# Shaping a minibinder against a fatty-acid–CoA ligase

The target is a long-chain-fatty-acid–CoA ligase from the Terrabacteria group, possibly just one domain of it. All structures and binding effects described here are computed, not measured.

Target sequence: MATVDEYGHIDIVDRKKDMIISEGENISSIEVEGALYEHPAVLEAAVIAVPHEKWGETPHAFVVVRPGHTVSEEELIAFSREKLAHFKAITGVTFVDELPKTASGKIQKVHLHRQYWDSIGKTGRYVN

Starting 63-residue binder: SDEEEAVEASIYKAILLTLVKNGKISPKQALKNAKRKEKKYRSERALRRFRELKRALRKIISQ

The two are predicted to dock like this:
């Protein structure tokens, strides 16, 4: 039985970083990111699992918008629904100026995950 | 590093304001969360992001 309180130990330590489990279905964050990169306004995108009241987890996108372009959260959600099976579509977007990266340029999803969980107040399980 | 803290604070600000905009967290609870998170930072650049965040949240609360 999985709850939000249990995510901190089991899900973070044992889960592949690119896997999102939504209502028992496995979703590849890489596949979802690939779909988002097809949108002309998307400069960079990173997708992580976030809590969802109904499905346990759901894909959430962090998006850097290409200079000179505009796009809404709603447009990107609809775009992902057109490109992917419905259960794989993103359910939310946070627009950011930049993504956290290693010196080699690899996006550090662990920092996105940490900041998201900290923002909703769920920090105690895996922070030690 | 100062740069790492600034990026983290900027992302935290964006997430929290998005959650408030979408009705996932109340502005008052978000302000409480922001005040607690701010204590983990020392960089002036990061603390500036938290000041901006708190100012935005207080404006929402006062409406």

The binder rests mainly on its first helix. Its V7 lies against target loop residues E98 and P100, its I11 against target P100, L112 and Q115, and its I15 against target F62, Q115, Y116 and S119. Binder Y12, L16 and L19 line the target helix between Y116 and I120, and binder N22 hydrogen-bonds to target E73. From the binder's second helix, N33 hydrogen-bonds to the backbone of target S119, while K37 hydrogen-bonds to target Q115 and forms a salt bridge with D118.

Every change is made in the binder, and each variant is compared with the incumbent, the best design so far.

## The first helix against the target's loop and F62

Is the interaction with the target likely to be reinforced by V7Y?

Prediction: No, it is likely to be badly undermined. Valine fits against target E98 and P100, whereas the tyrosine variant cannot be placed reliably on the target. The ring is probably too large for this spot beside the loop.

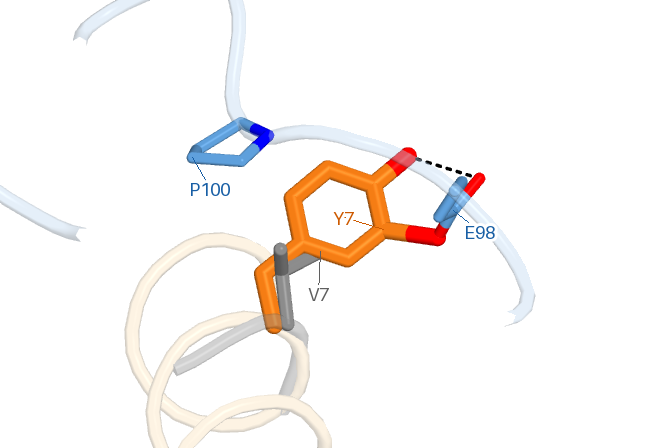
V7Y beside target E98 and P100, with the old side chain in gray, the new one in orange and target residues in blue. These views use one predicted model apiece and draw its polar contacts as dashes; the text goes by what most predictions agree on, which may be fewer bonds.

Would I15E hurt how this binder sticks to the target?

Prediction: Yes, it is expected to hurt a great deal. Isoleucine nestles among target F62, Q115, Y116 and S119, and with glutamate no dependable binding arrangement emerges. Burying a charge beside aromatic rings means giving up water with little in return, a likely cause.

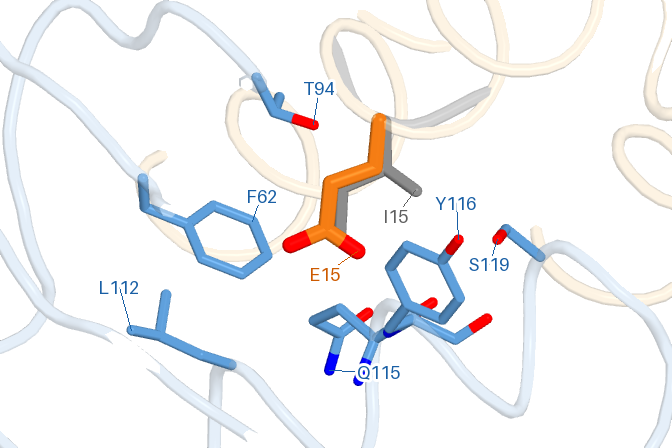
I15E laid onto the earlier design's pose, among target F62, Q115, Y116 and S119.

Would I15G leave the binder binding any differently from the incumbent?

Prediction: Yes, it should bind far more weakly. Isoleucine's packing gives way to faint contact with target T94 and S119, and binder K37 loses its hydrogen bond to target Q115. Glycine has no side chain to fill the space, and it may loosen the helix too.

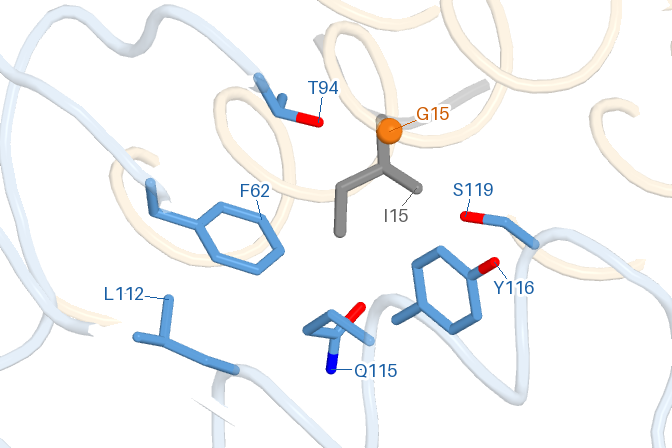
I15G with target F62, T94, Y116 and S119.

## The second helix and the middle of the first

How would Q29E change the binder's engagement with the target?

Prediction: It strengthens the modelled engagement. Neither glutamine nor glutamate at this second-helix position keeps in touch with the target, though binder N33 gains a hydrogen bond to the backbone of target D118. Any benefit seems indirect, perhaps from an acid steadying a lysine-rich helix. Q29E is carried forward.

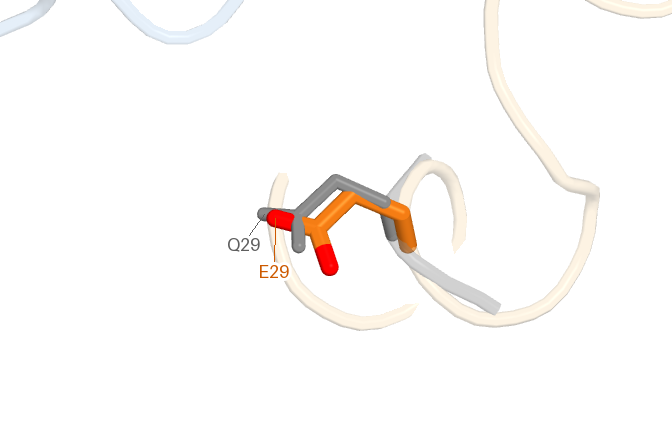
Q29E, with no target residue near enough to be drawn.

Should we worry that I15V might wreck binding?

Prediction: No, it seems to leave binding about where it is. Valine, one carbon shorter, loses target Q115 but still reaches F62, Y116 and S119. A branched, nonpolar side chain apparently supplies what glutamate and glycine cannot. With no clear gain, the incumbent keeps I15.

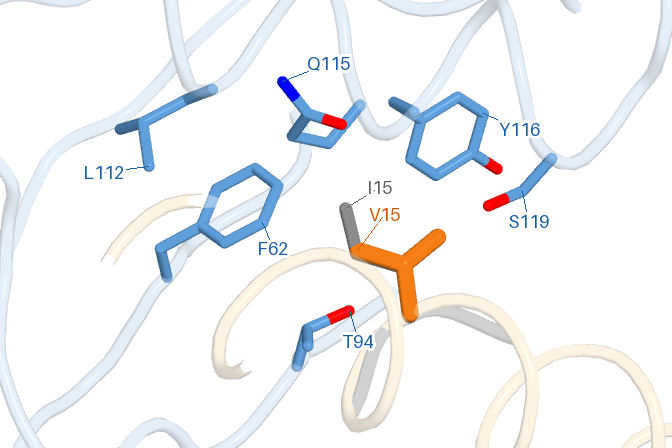
I15V among target F62, Q115, Y116 and S119.

## Along the target's helix, and the binder's loop

Are L19Y and Y41I together likely to reinforce the interaction?

Prediction: No, they are likely to undermine it severely. In the incumbent, L19 lies against target S119 and I120. Tyrosine keeps I120, drops S119, and both touches and hydrogen-bonds to target Y116. In the binder's loop, Y41 only grazes target Q115, and isoleucine makes no lasting contact. Binder E8 also picks up target H111 and Q115.

These contacts do not explain the loss, and neither change can be blamed alone. Extra hydrogen bonds do not guarantee a better design.

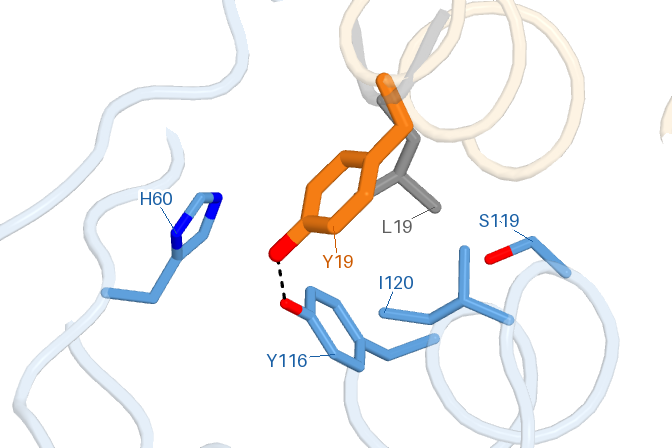
L19Y near target H60, Y116, S119 and I120.

Would Y41L hurt how the binder sticks?

Prediction: No, it likely has no real effect. The light touch on target Q115 disappears. Binder E8 gains hydrogen bonds to target H111 and Q115, and binder I11 reaches target L99. Meanwhile, binder Y12 leaves target S119, and binder N33 loses both its hydrogen bonds to the target backbone.

Gains and losses may cancel, and Y41 stays. Since its ring seems dispensable, suspicion in the previous pair shifts toward L19Y, without proof.

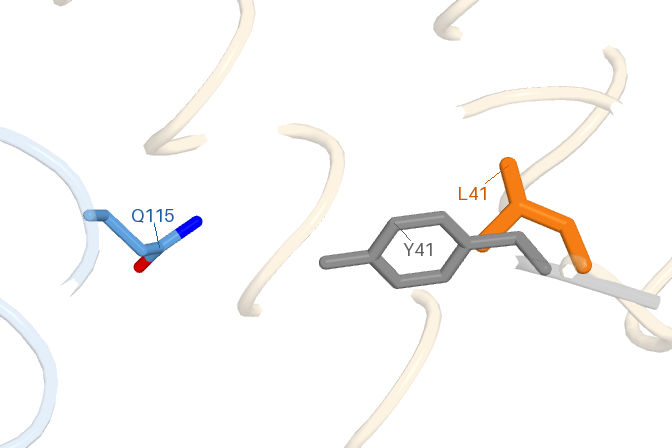
Y41L near target Q115.

## The first helix facing the target's strands and loop

Would I11N make the binder bind any differently from the incumbent?

Prediction: Yes, much more weakly by the computation. Isoleucine spans target P100, L112 and Q115, while asparagine leaves the binder's position uncertain. The two are similar in size, so polarity is the probable problem: proline and leucine side chains offer an amide no hydrogen-bond partners.

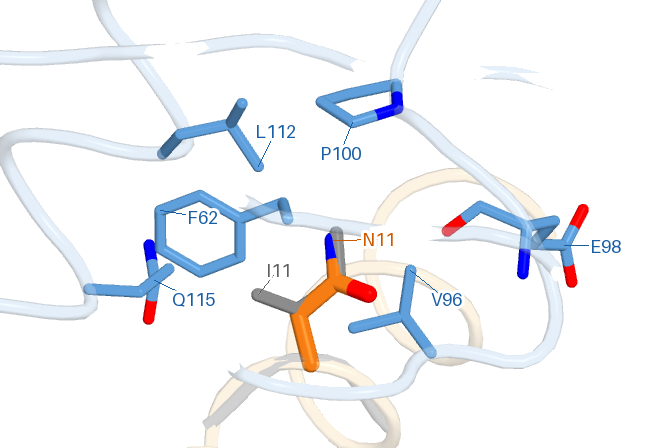
I11N laid onto the earlier design's pose, near target P100, L112 and Q115.

How would A14R alter engagement with the target?

Prediction: It is expected to weaken engagement sharply. Alanine just brushes target T94, F95 and V96, and the arginine variant finds no convincing fit. A light contact need not mean spare room. The helix may pass too close to the target's strand for a long, charged side chain.

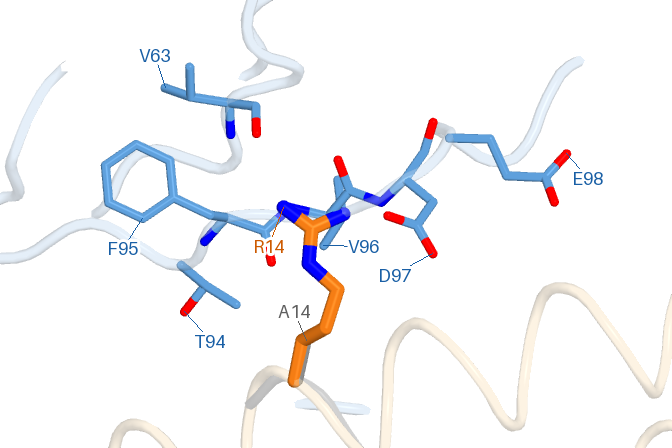
A14R laid onto the earlier design's pose, beside target T94, F95 and V96.

Is there reason to fear that I15R might wreck binding?

Prediction: Yes, binding is predicted to worsen greatly. Isoleucine's contacts with target F62, Q115, Y116 and S119 are replaced by no trustworthy arrangement. Both signs of charge now fare badly here while valine is tolerated, which suggests a site that wants compact hydrocarbon.

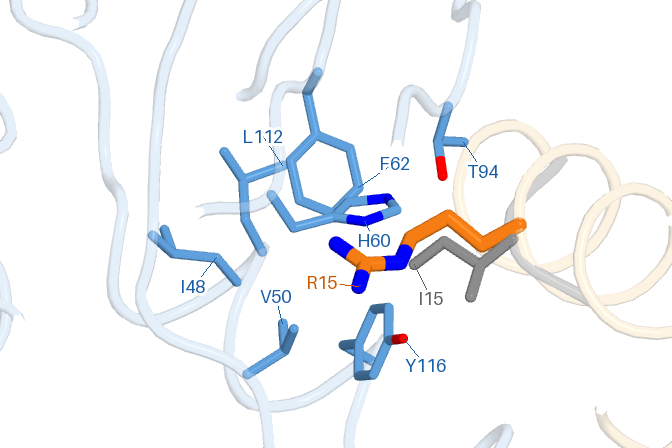
I15R laid onto the earlier design's pose, near target H60, F62, L112 and Y116.

Is the pairing of A14L with Y41T likely to reinforce the interaction?

Prediction: No, it is likely to undermine it heavily. The incumbent's A14 skims target T94, F95 and V96, and its Y41 skims target Q115. With both replaced, the complex cannot be modelled with confidence.

The changes are not separated, but position 41 tolerates leucine and position 14 does not tolerate arginine. Crowding at 14, even by a nonpolar residue, is the more plausible reading.

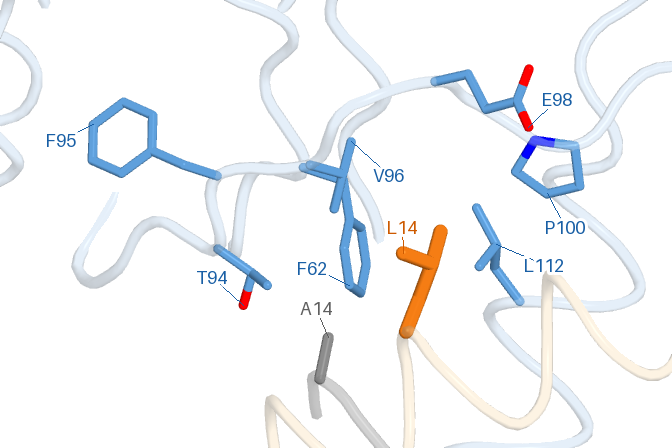
A14L near target F62, T94, F95 and V96.

Would T18S hurt the binder's hold on the target?

Prediction: Yes, it is predicted to hurt badly. Threonine lightly touches target V93 and T94, and serine retains only V93. Binder N33 also loses its hydrogen bonds to the backbone of target D118 and S119. Removing one methyl group may let the binder shift, although such slight local contacts hardly explain so large a drop.

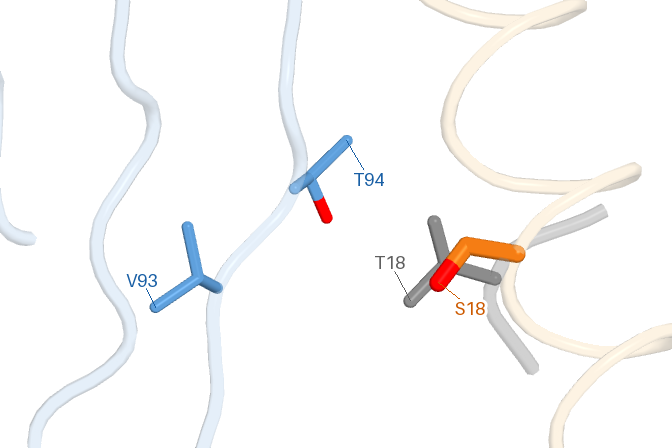
T18S beside target V93 and T94.

## Around the target's Y116 and S119

Would I15L with L19V bind any differently from the incumbent?

Prediction: Yes, it should bind more weakly. Leucine at 15 keeps target F62, Q115 and Y116 but trades S119 for T94. Valine at 19 keeps target S119 and I120 and adds Y116. Binder E8 gains a backbone hydrogen bond with target Q115, and binder I11 reaches target V96. However, binder N33 loses its bond to target D118, and binder K37 comes close to the like-charged target R114.

Both changes preserve nonpolar character, so altered shape and that repulsion may be responsible. Their separate shares are unknown.

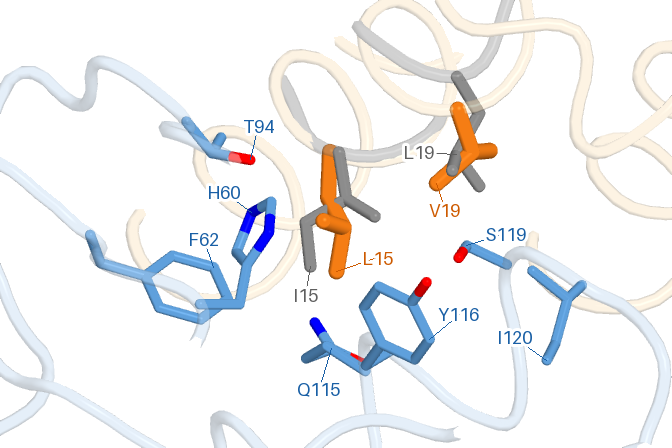
I15L and L19V with target F62, T94, Y116, S119 and I120.

How would Y12F together with L19P change engagement?

Prediction: It greatly weakens the modelled engagement. Tyrosine at 12 rests on target D118 and S119, and phenylalanine keeps only D118. Proline at 19 gives up leucine's hold on target S119 and I120. Binder K37 also loses its hydrogen bond to target Q115 and its packing against D118.

Proline lacks the backbone NH that a helix relies on, making it the likelier culprit, but Y12F is not tested alone.

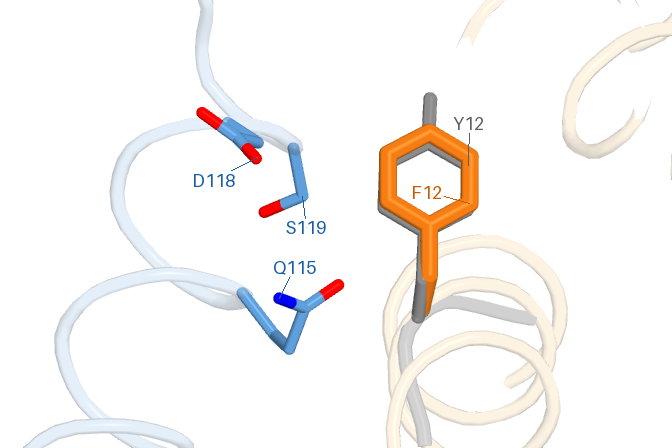
Y12F near target Q115, D118 and S119.

## The rim near the target's E73 and D118

Should we be concerned that T18N with N33H might wreck binding?

Prediction: No, the pair should enhance it. Where threonine only brushes target V93 and T94, asparagine hydrogen-bonds to target E73 and the backbone of V93. Its amide can reach farther than the hydroxyl of threonine or serine, which may suit this polar spot. Histidine at 33 keeps the bond to the backbone of target D118 but not that of S119.

Elsewhere, binder K21 gains a salt bridge with target E74, binder L19 meets target Y116, and binder E8 adds a backbone hydrogen bond with target Q115. Binder Y12 leaves target S119, and binder K37 loses its Q115 bond and D118 packing. Neither change can claim the gain alone, and both are carried forward.

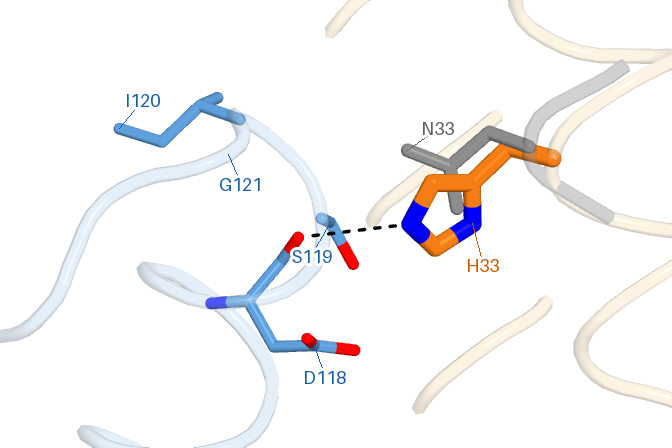
N33H near target D118, S119, I120 and G121.

Is L16F likely to reinforce the interaction?

Prediction: Yes, it is likely reinforced. The incumbent's leucine hardly reaches target S119, whereas phenylalanine settles against it. Neighbouring binder Y12 also gains packing against target Q115 and a hydrogen bond to D118. The larger ring probably closes a gap at the edge of the interface. L16F joins the incumbent.

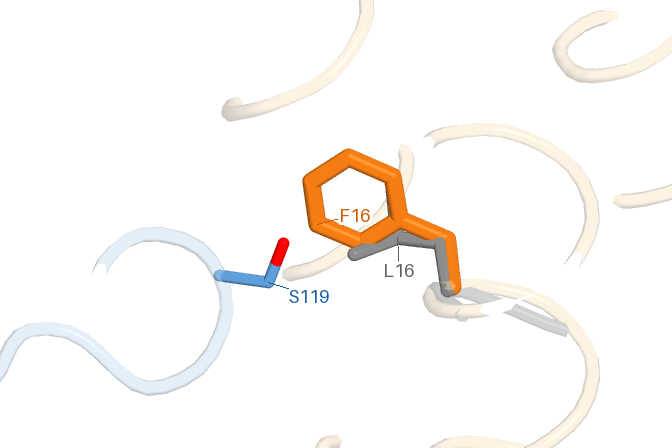
L16F beside target S119.

Would K37L hurt how the binder sticks to the target?

Prediction: No, it likely makes little difference. Lysine's salt bridge with target D118 becomes a glancing leucine contact. Salt bridges exposed to water often contribute little, which may be the case here. The incumbent keeps K37.

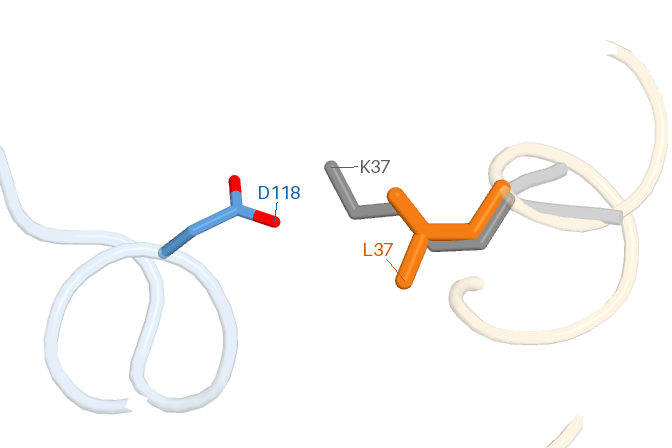
K37L near target D118.

## What this target wants from a binder

The best design overall carries L16F, T18N, Q29E and N33H. It is predicted to bind far better than the starting design, and its interface is modelled with confidence.

Final sequence: SDEEEAVEASIYKAIFLNLVKNGKISPKEALKHAKRKEKKYRSERALRRFRELKRALRKIISQ

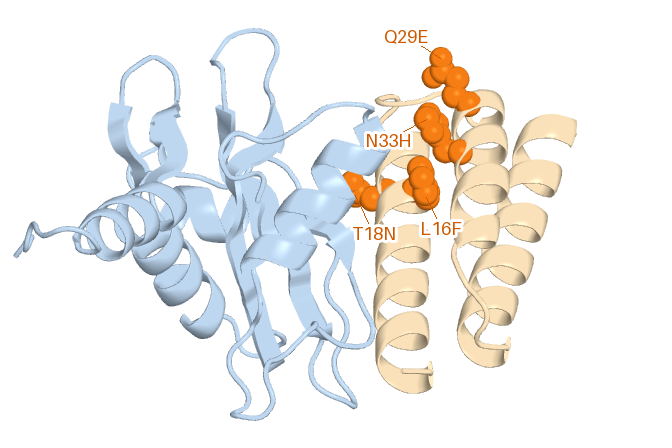
The whole final complex, with the target in pale blue, the binder in pale orange and the side chains that differ from the start as orange spheres.

The predictions favor a nonpolar stripe along the binder's first helix: compact V7 against target E98 and P100, I11 against target P100 and L112, and isoleucine or valine at 15 against target F62 and Y116. They also favor a small residue at 14 and a larger ring, phenylalanine, at 16. Leucine remains the best-supported choice at 19, though its replacements all come paired with other changes.

Around that stripe, the favored design uses polar partners. Binder N18, K21 and N22 meet the acidic patch of target E73 and E74, with N18 supported only in combination with H33. Binder E8 pairs with target R114, and binder Y12 hydrogen-bonds to target D118. Glutamate at 29 seems to help indirectly, while positions 37 and 41 each tolerate leucine.

The predictions argue against tyrosine at 7, a polar amide at 11, bulk at 14, charge or glycine at 15, serine at 18, and probably proline within the binding helix.